Shaping a nanobody against a Streptomyces DUF3499 protein

How can a few antibody loops hold a surface that is partly oily and partly polar? This site on a DUF3499 domain-containing protein from Streptomyces combines exposed leucine and aromatic side chains, the edge of a strand, and loops carrying both kinds of charge. A binder has to cover the nonpolar parts while finding partners for the polar groups it shields from water.

Target sequence: MMPPMCAVCPDTPHADKPLSRFTLVYFRATRTYDDDWVGHPENAVWFCDDHAHLAEGLTDLTAPEALARIPAR

Starting nanobody (VHH) sequence: QVQLVESGGGLVQAGGSLKVSCAASGRTSSIPAIAWFRQAPGKEREFVSGIYSFGITDYADSVKGRFTISRDNTKNTVSLQMDSLKPEDTAVYYCAAQKGRIVRIDDEDRYDYWGQGTQVTVSS

Modelled complex:
Amino acid sequence: MMPPMCAVCPDTPHADKPLSRFTLVYFRATRTYDDDWVGHPENAVWFCDDHAHLAEGLTDLTAPEALARIPAR
Amino acid sequence: QVQLVESGGGLVQAGGSLKVSCAASGRTSSIPAIAWFRQAPGKEREFVSGIYSFGITDYADSVKGRFTISRDNTKNTVSLQMDSLKPEDTAVYYCAAQKGRIVRIDDEDRYDYWGQGTQVTVSS
Repeated sequence: MMPPMCAVCPDTPHADKPLSRFTLVYFRATRTYDDDWVGHPENAVWFCDDHAHLAEGLTDLTAPEALARIPAR
Repeated sequence: QVQLVESGGGLVQAGGSLKVSCAASGRTSSIPAIAWFRQAPGKEREFVSGIYSFGITDYADSVKGRFTISRDNTKNTVSLQMDSLKPEDTAVYYCAAQKGRIVRIDDEDRYDYWGQGTQVTVSS
């Protein structure tokens, strides 16, 4: 499982910024996930608290579609 | 649409251990996160521990290293094992579930479903 990393910047959890300071955003899925799925689903994307607002209003899109509309840093 | 029922609370001596469990029923498929919150008398409710549907966990600093959250893969049950208990851990423990697309594990305002709570009392 990949460690959480903000989709917009290189921020990742560490001692001064725990996982609870990151937001997980579920975009529209492109596949069905079973109840016993192991691993990170393709439609779930981490954002740090500085960038989580950029995903608001985009969750009806797939993850690639939404990320294409969000400026990179 | 989701019902949550806590069990396992009780009275325990300081230094002891206790396990609380949360059973979810109703429309339980694809719940992004389930967490435990607690509220002591005269205090605000606070995040204790949470677990994402894909197995990543998080803990409040005050319980890290002493509490372990786990989920039964085939059941809709989430448990919190509480070791090295202190009188400060005395509280009503609430199970909560988020079903939204924007998930913050420690943000109580994002949890749509809540249990009625189970009392944990740690005597000195």

All structures and outcomes here are a structural model's predictions, plausible but not verified by experiment. Residues are numbered sequentially along each chain, not by an antibody scheme. Substitutions are always in the binder, and each variant is compared with the parent, the best design up to that point.

1. What does Y52→F do in CDR2, where the tyrosine rests against target L19, L24 and W46? It is predicted to be harmless, with no real gain, so the parent stays. Phenylalanine keeps target L24 and W46 but lets go of L19, and binder I56 loses target M1. The ring probably does the work on this nonpolar patch, leaving the hydroxyl dispensable.

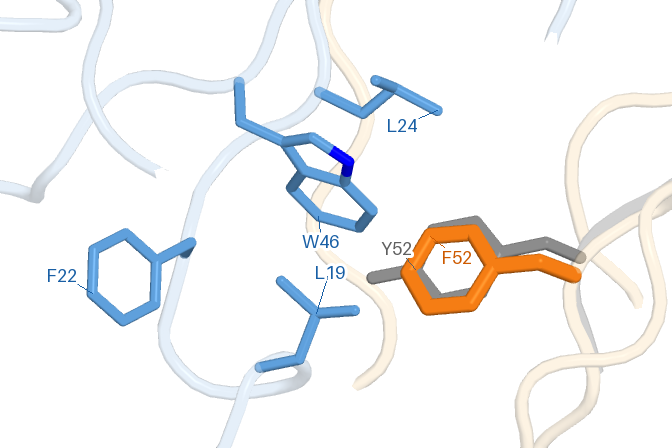
Y52→F beside target L19, F22, L24 and W46, with the old side chain in gray, the new one in orange and target residues in blue. Dashes in these pictures mark polar contacts in a single prediction; only those that persist from model to model count as bonds in the text.

2. P32 in CDR1 lies against target Y26, so how does P32→N fare? This too is predicted to be harmless, and it is not adopted. Asparagine touches the same tyrosine, while binder R104 is no longer close to the like charge of target R21. The contact with Y26 apparently does not require proline's rigid ring.

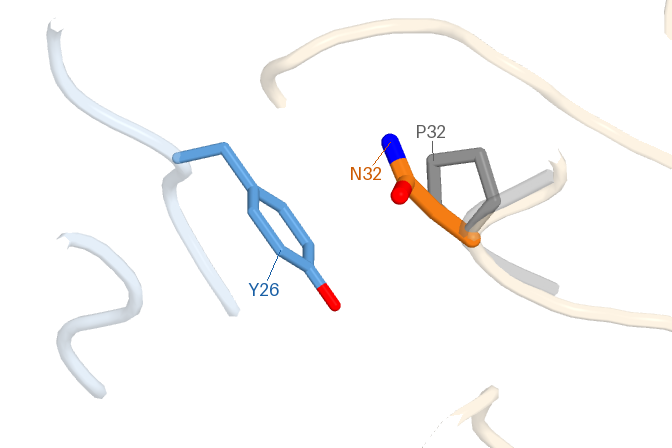
P32→N next to target Y26.

3. What comes of I102→G + R104→E in CDR3? I102 only grazes target T23, L24 and E56, while R104 leans on target T23 and hydrogen-bonds to the S20 backbone, close to R21. The pair is predicted to be very harmful, and the model cannot place the nanobody with confidence. Glycine may loosen the loop, and glutamate, though opposite in charge to target R21, could be repelled by target D49. The two effects cannot be separated.

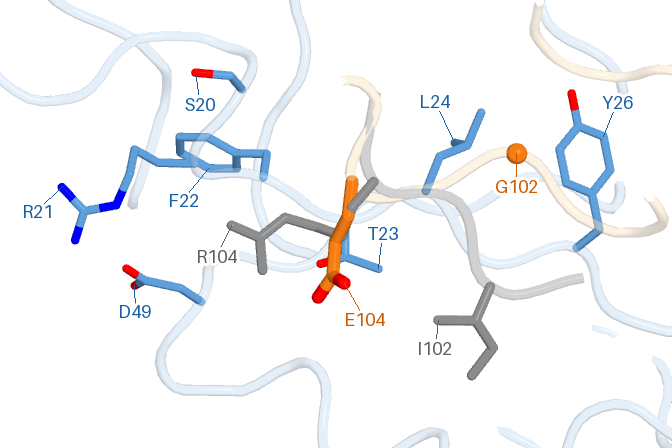
I102→G + R104→E laid onto the parent's pose, near target S20, R21, T23, L24 and D49.

4. How does R101→G affect CDR3? The arginine pairs backbone to backbone with target Y26, makes further hydrogen bonds to the backbone of Y26, F27 and T59, and lies against Y26 and T59. Removing its side chain is predicted to be harmful. Only the backbone pairing survives at this position. Contacts shift elsewhere too, with the binder gaining target D35, H40 and P4 while its I56 leaves M1 and its I105 leaves S20. Those gains seem unable to replace an arginine that ties the strand to the loop around target T59.

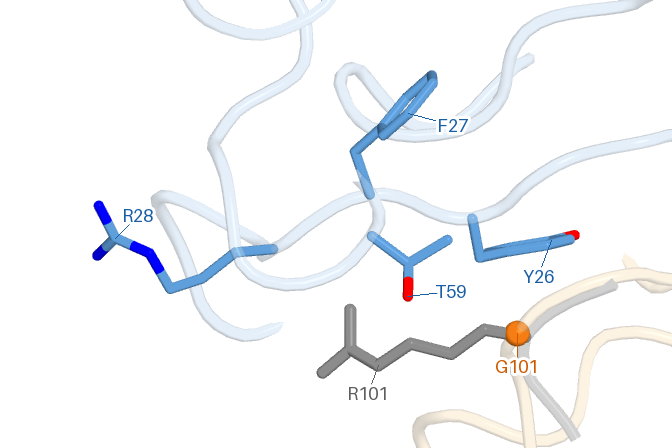
R101→G with target Y26, F27, R28 and T59.

5. And R104→K, at the arginine that meets target T23 and the S20 backbone near R21? The prediction is that it is harmless but no improvement, so arginine remains. Lysine keeps the hydrogen bond to S20 and gives up both the T23 contact and the close approach to R21. A long, positive hydrogen-bond donor appears to be enough in this parent.

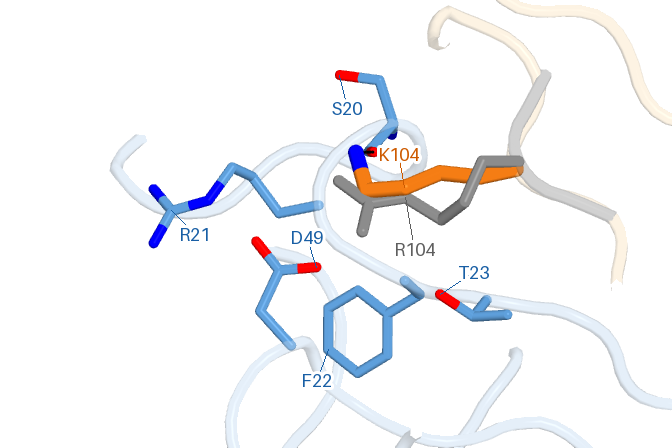
R104→K among target S20, R21, F22, T23 and D49.

6. I102 makes only glancing contact with target T23, L24 and E56, so what follows from I102→E? The substitution is predicted to be harmful. Glutamate barely reaches target T23, L24 and V25, but its neighbors suffer: binder V103 loses target L24 and binder I105 loses S20, even as CDR2 picks up G39, H40 and P4. A charge in these surroundings may disturb how CDR3 sits along the strand, which would make position 102 more important than its sparse contacts suggest.

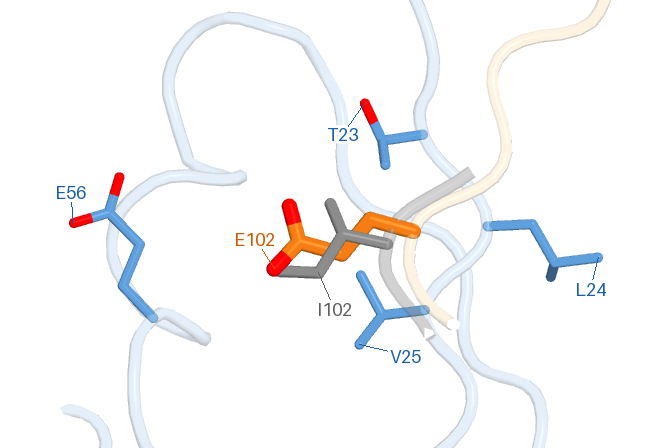
I102→E near target T23, L24, V25 and E56.

7. What happens in CDR1 with S29→H + P32→I, where the serine skims target D35 and the proline meets target Y26? Together they are predicted to be harmful. Isoleucine still touches Y26, but histidine finds no stable partner. Binder F54 loses target W46, and binder D58 gains packing against target S20. The bulkier pair may nudge the nanobody's position, though the contacts do not show which substitution is responsible.

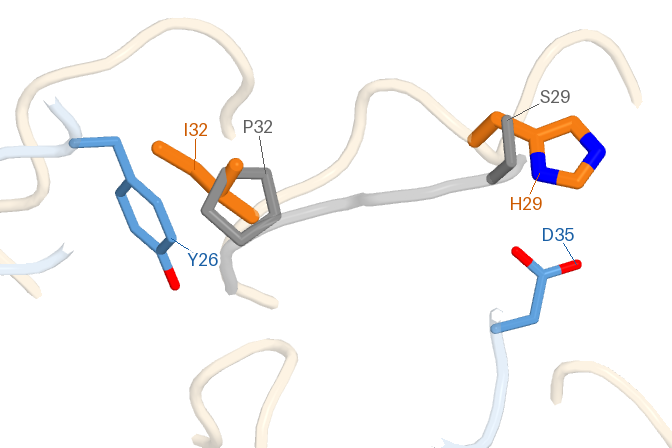
S29→H + P32→I with target Y26 and D35.

8. How does the interface respond to S29→T + F54→I + I105→R + D106→Y? S29 brushes target D35, F54 sits among target M1, L24, P41 and W46, and both I105 and D106 lie against target S20. The set is predicted to be severely harmful, leaving no dependable binding pose. Branched isoleucine may fit poorly in place of the ring, or two large side chains may crowd target S20, but neither idea is tested alone.

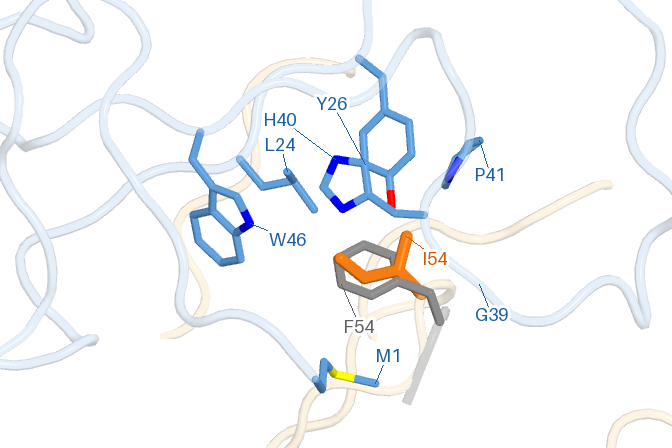
F54→I, one of this variant's substitutions, among target M1, L24, H40, P41 and W46.

9. What about Y52→L + R101→W? Y52 covers target L19, L24 and W46, and R101 bonds to the target backbone at Y26, F27 and T59. Here the change is predicted to be highly harmful, and no convincing complex forms in the model. Tryptophan cannot reproduce arginine's spread of hydrogen bonds, a likely cost given the result with glycine. Losing the ring at 52 may add to it.

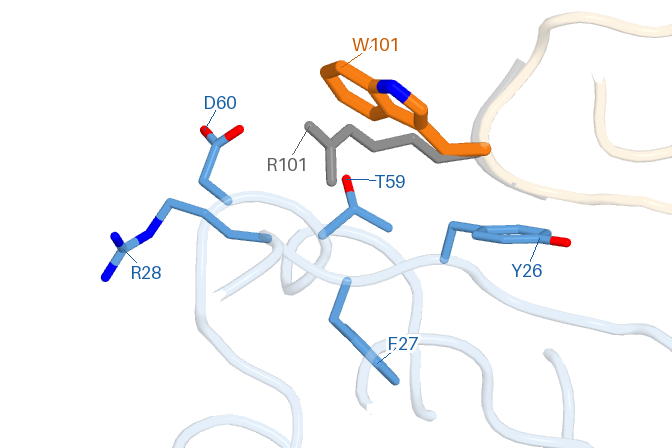
R101→W, one of the paired substitutions, beside target Y26, F27, R28, T59 and D60.

10. What does I56→Y + D58→Y do to CDR2? I56 touches target M1, while D58 rests on target L19 and hydrogen-bonds to the S20 backbone. The pair is predicted to be helpful and becomes the new parent. Y56 spreads across target M1, P4, L19 and W46 and hydrogen-bonds to the M2 backbone. Y58 lies against target P18 and S20, with a hydrogen bond to S20, and binder F54 gains target H40. Tyrosine probably suits this mixed surface because its ring covers prolines and other nonpolar groups while its hydroxyl can satisfy a polar one. The credit belongs to the two jointly.

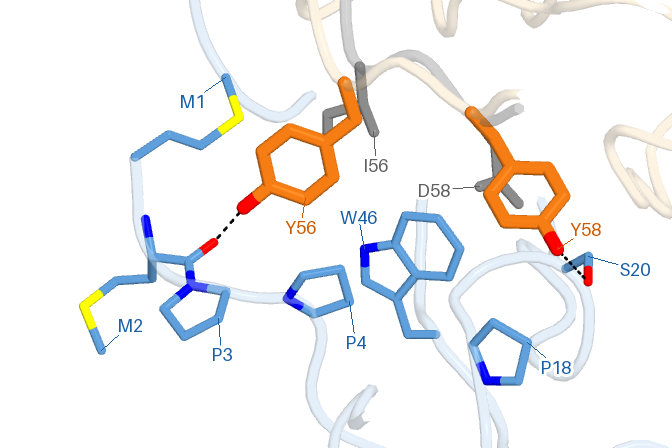
I56→Y + D58→Y against target M1, M2, P4, P18, S20 and W46.

11. Next, what is the effect of R101→I + V103→M? R101 bonds to the target backbone at Y26, F27 and T59, and V103 pairs with the backbone of target L24 while contacting L24 and Y26. This variant is predicted to be strongly harmful. Both backbone pairings persist and I101 still packs against target Y26 and T59, but arginine's extra hydrogen bonds vanish. M103 no longer packs on target L24, binder F54 loses target W46, and binder S29 settles against target D35. Nonpolar contact at 101 seems a poor replacement for those bonds, although methionine may share the blame.

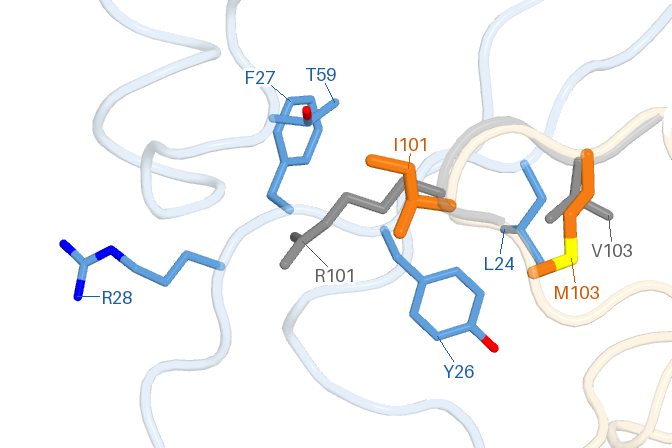
R101→I + V103→M along target L24, Y26, F27, R28 and T59.

12. F54 now contacts target L24, H40, P41 and W46, so where does F54→M lead? Methionine is predicted to be helpful, and it is carried forward. It holds target L24, H40 and P41 but drops W46. The contacts alone do not explain the gain. A flexible, unbranched chain may fit this space more comfortably than a rigid ring, with binder Y52 and Y56 still covering the tryptophan.

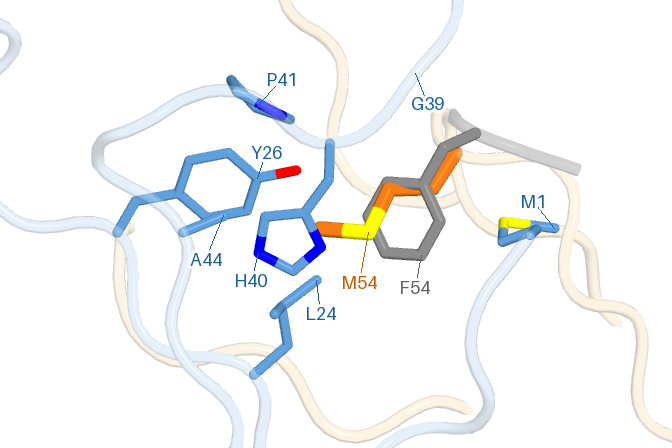
F54→M amid target M1, L24, G39, H40 and P41.

13. What results from Y56→V + R104→W? Y56 covers target M1, P4 and W46 and bonds to the M2 backbone. In this parent, R104 hydrogen-bonds to target T23 and the S20 backbone, packs against T23 and forms a salt bridge with D49. The combination is predicted to be very harmful. Valine reaches only target M1. Tryptophan lies across target R21, F22, T23, D49 and A52 but has none of arginine's polar bonds. Binder I102 and V103 gain contacts with target T23, while binder I105 leaves S20. The added packing probably cannot repay the losses at both substituted positions.

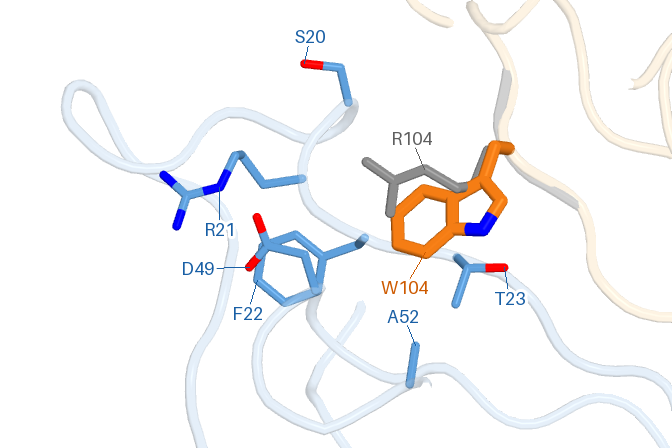
R104→W, one of the paired substitutions, with target S20, R21, F22, T23, D49 and A52.

14. Does S29→V matter, given that the serine scarcely meets target D35? It is predicted to be harmless, with no clear benefit, and the parent keeps serine. Valine does make fuller contact with D35, but a small nonpolar group against a charged loop residue presumably earns little.

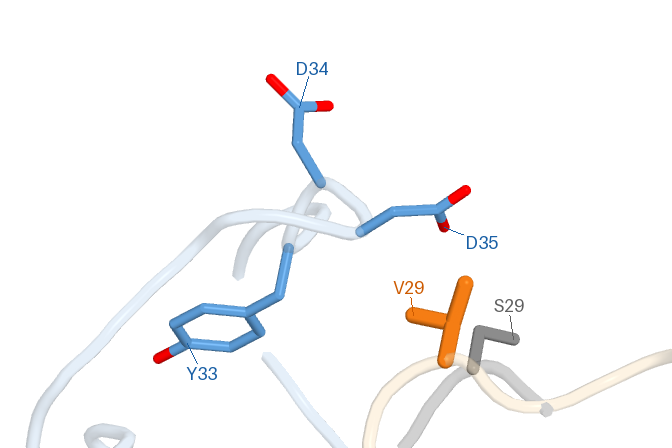
S29→V near target Y33, D34 and D35.

15. How does Y52→F + Y56→S + Y58→F + I105→T turn out? Y52 meets target L19, L24 and W46, and Y56 meets target M1, M2, P4 and W46. Y58 rests on target P18 and hydrogen-bonds to S20, which I105 also touches. The set is predicted to be severely harmful, with no reliable placement of the binder. Since Y52→F was tolerated alone in the starting design, suspicion falls on the lost ring at 56, the lost hydroxyl at 58 and the smaller residue at 105.

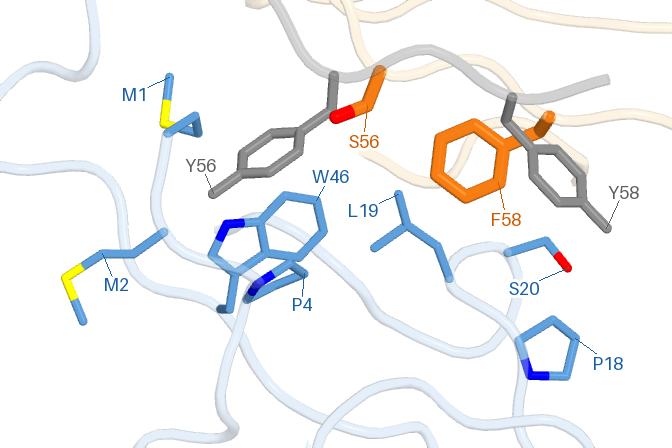
Y56→S + Y58→F, part of this variant, beside target M1, M2, P4, P18, S20 and W46.

16. What does the model make of Y52→W + Y56→V + R101→P + I102→G? The tyrosines cover the patch around target W46, R101 bonds to the target backbone at Y26, F27 and T59, and I102 now rests against target V25. These substitutions are predicted to be highly harmful, and the pose becomes uncertain. Proline lacks both arginine's side chain and a backbone NH, and beside a glycine it may distort the stretch that pairs with the target strand. The CDR2 changes could contribute as well.

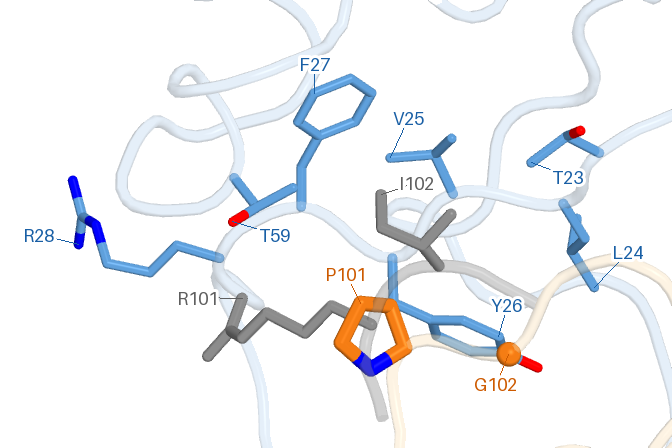
R101→P + I102→G, part of this variant, laid onto the parent's pose along target T23 to R28 and T59.

17. What follows from Y52→W + Y56→K, when Y52 touches target L19, L24 and W46, and Y56 touches target M1, M2, P4 and W46? The pair is predicted to be harmful. Tryptophan keeps the same partners, but lysine contacts only target L19 and W46, abandoning the N-terminal segment. Binder R104 loses its bond to target S20, despite gains by binder S29 at target D35 and binder M54 at target G39 and W46. Losing Y56 is a plausible cause, though the larger ring at 52 is not cleared.

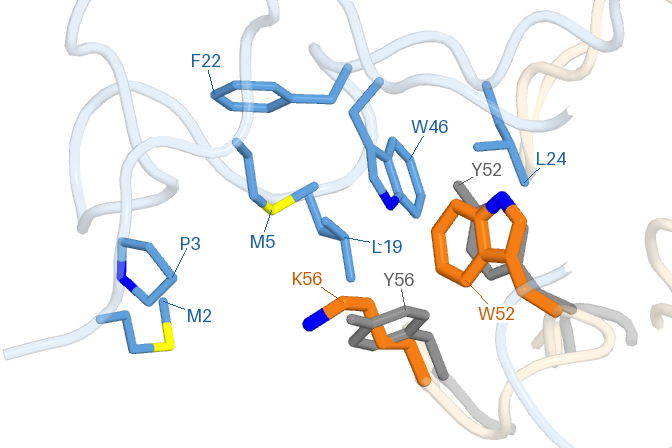
Y52→W + Y56→K among target M2, P3, L19, L24 and W46.

18. What is the result of T28→I + S29→V + Y52→F + V103→I? T28 and S29 only brush target D35, Y52 lies on target L19, L24 and W46, and V103 pairs with the target L24 backbone while touching L24 and Y26. The set is predicted to be helpful and replaces the parent. F52 and I103 keep their predecessors' contacts, and I28 has no lasting one. V29 now meets target D36 and V38, while binder R27 packs against target D35. A better-seated CDR1 or a snugger fit at 103 could explain the gain. S29→V and Y52→F were each neutral alone, and no single substitution can be credited.

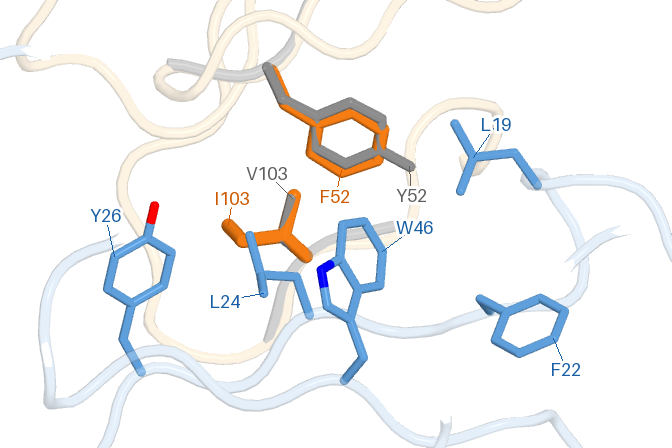
V103→I + Y52→F, part of this variant, against target L19, F22, L24, Y26 and W46.

The best design overall is that last variant, which carries T28→I + S29→V + Y52→F + F54→M + I56→Y + D58→Y + V103→I. It is predicted to be far better than the start, with a confidently modelled interface.

Final sequence: QVQLVESGGGLVQAGGSLKVSCAASGRIVSIPAIAWFRQAPGKEREFVSGIFSMGYTYYADSVKGRFTISRDNTKNTVSLQMDSLKPEDTAVYYCAAQKGRIIRIDDEDRYDYWGQGTQVTVSS

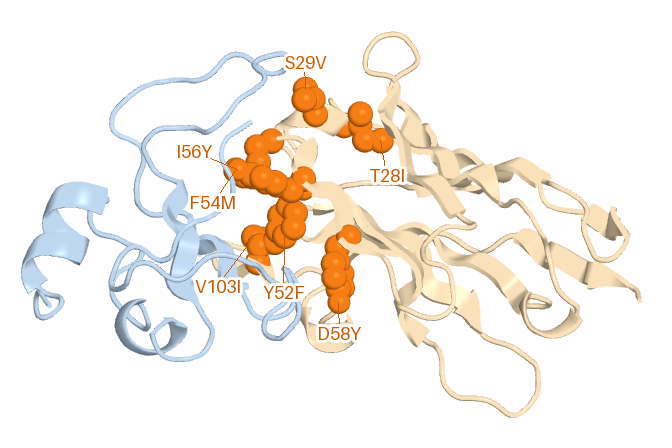
The whole final complex, with the target in pale blue, the binder in pale orange and side chains that differ from the start as orange spheres.

What, then, does this target want from a binder? The predictions favor a CDR3 that pairs with the target backbone at L24 and Y26. Arginine at binder position 101 reaches the target backbone at Y26, F27 and T59, and valine or isoleucine at 103 covers target L24 and Y26. Isoleucine is best left at 102. Position 104 favors a positive donor near target S20 and D49, with lysine tolerated in the starting design.

In CDR2, the predictions favor phenylalanine or tyrosine at 52 over target L19, L24 and W46, and methionine at 54 against target L24 and H40. Tyrosines at 56 and 58 combine packing with hydrogen bonds at the target's N-terminus and around its P18 and S20. CDR1 plays a smaller part, accepting valine at 29 and proline or asparagine at 32.

The predictions argue against removing the side chain of binder R101 or placing an acid at 102. With less certainty, because the substitutions came in groups, they also disfavor nonpolar residues at 101, glycine at 102, an acid or tryptophan at 104, and trading Y56 for a small or charged residue.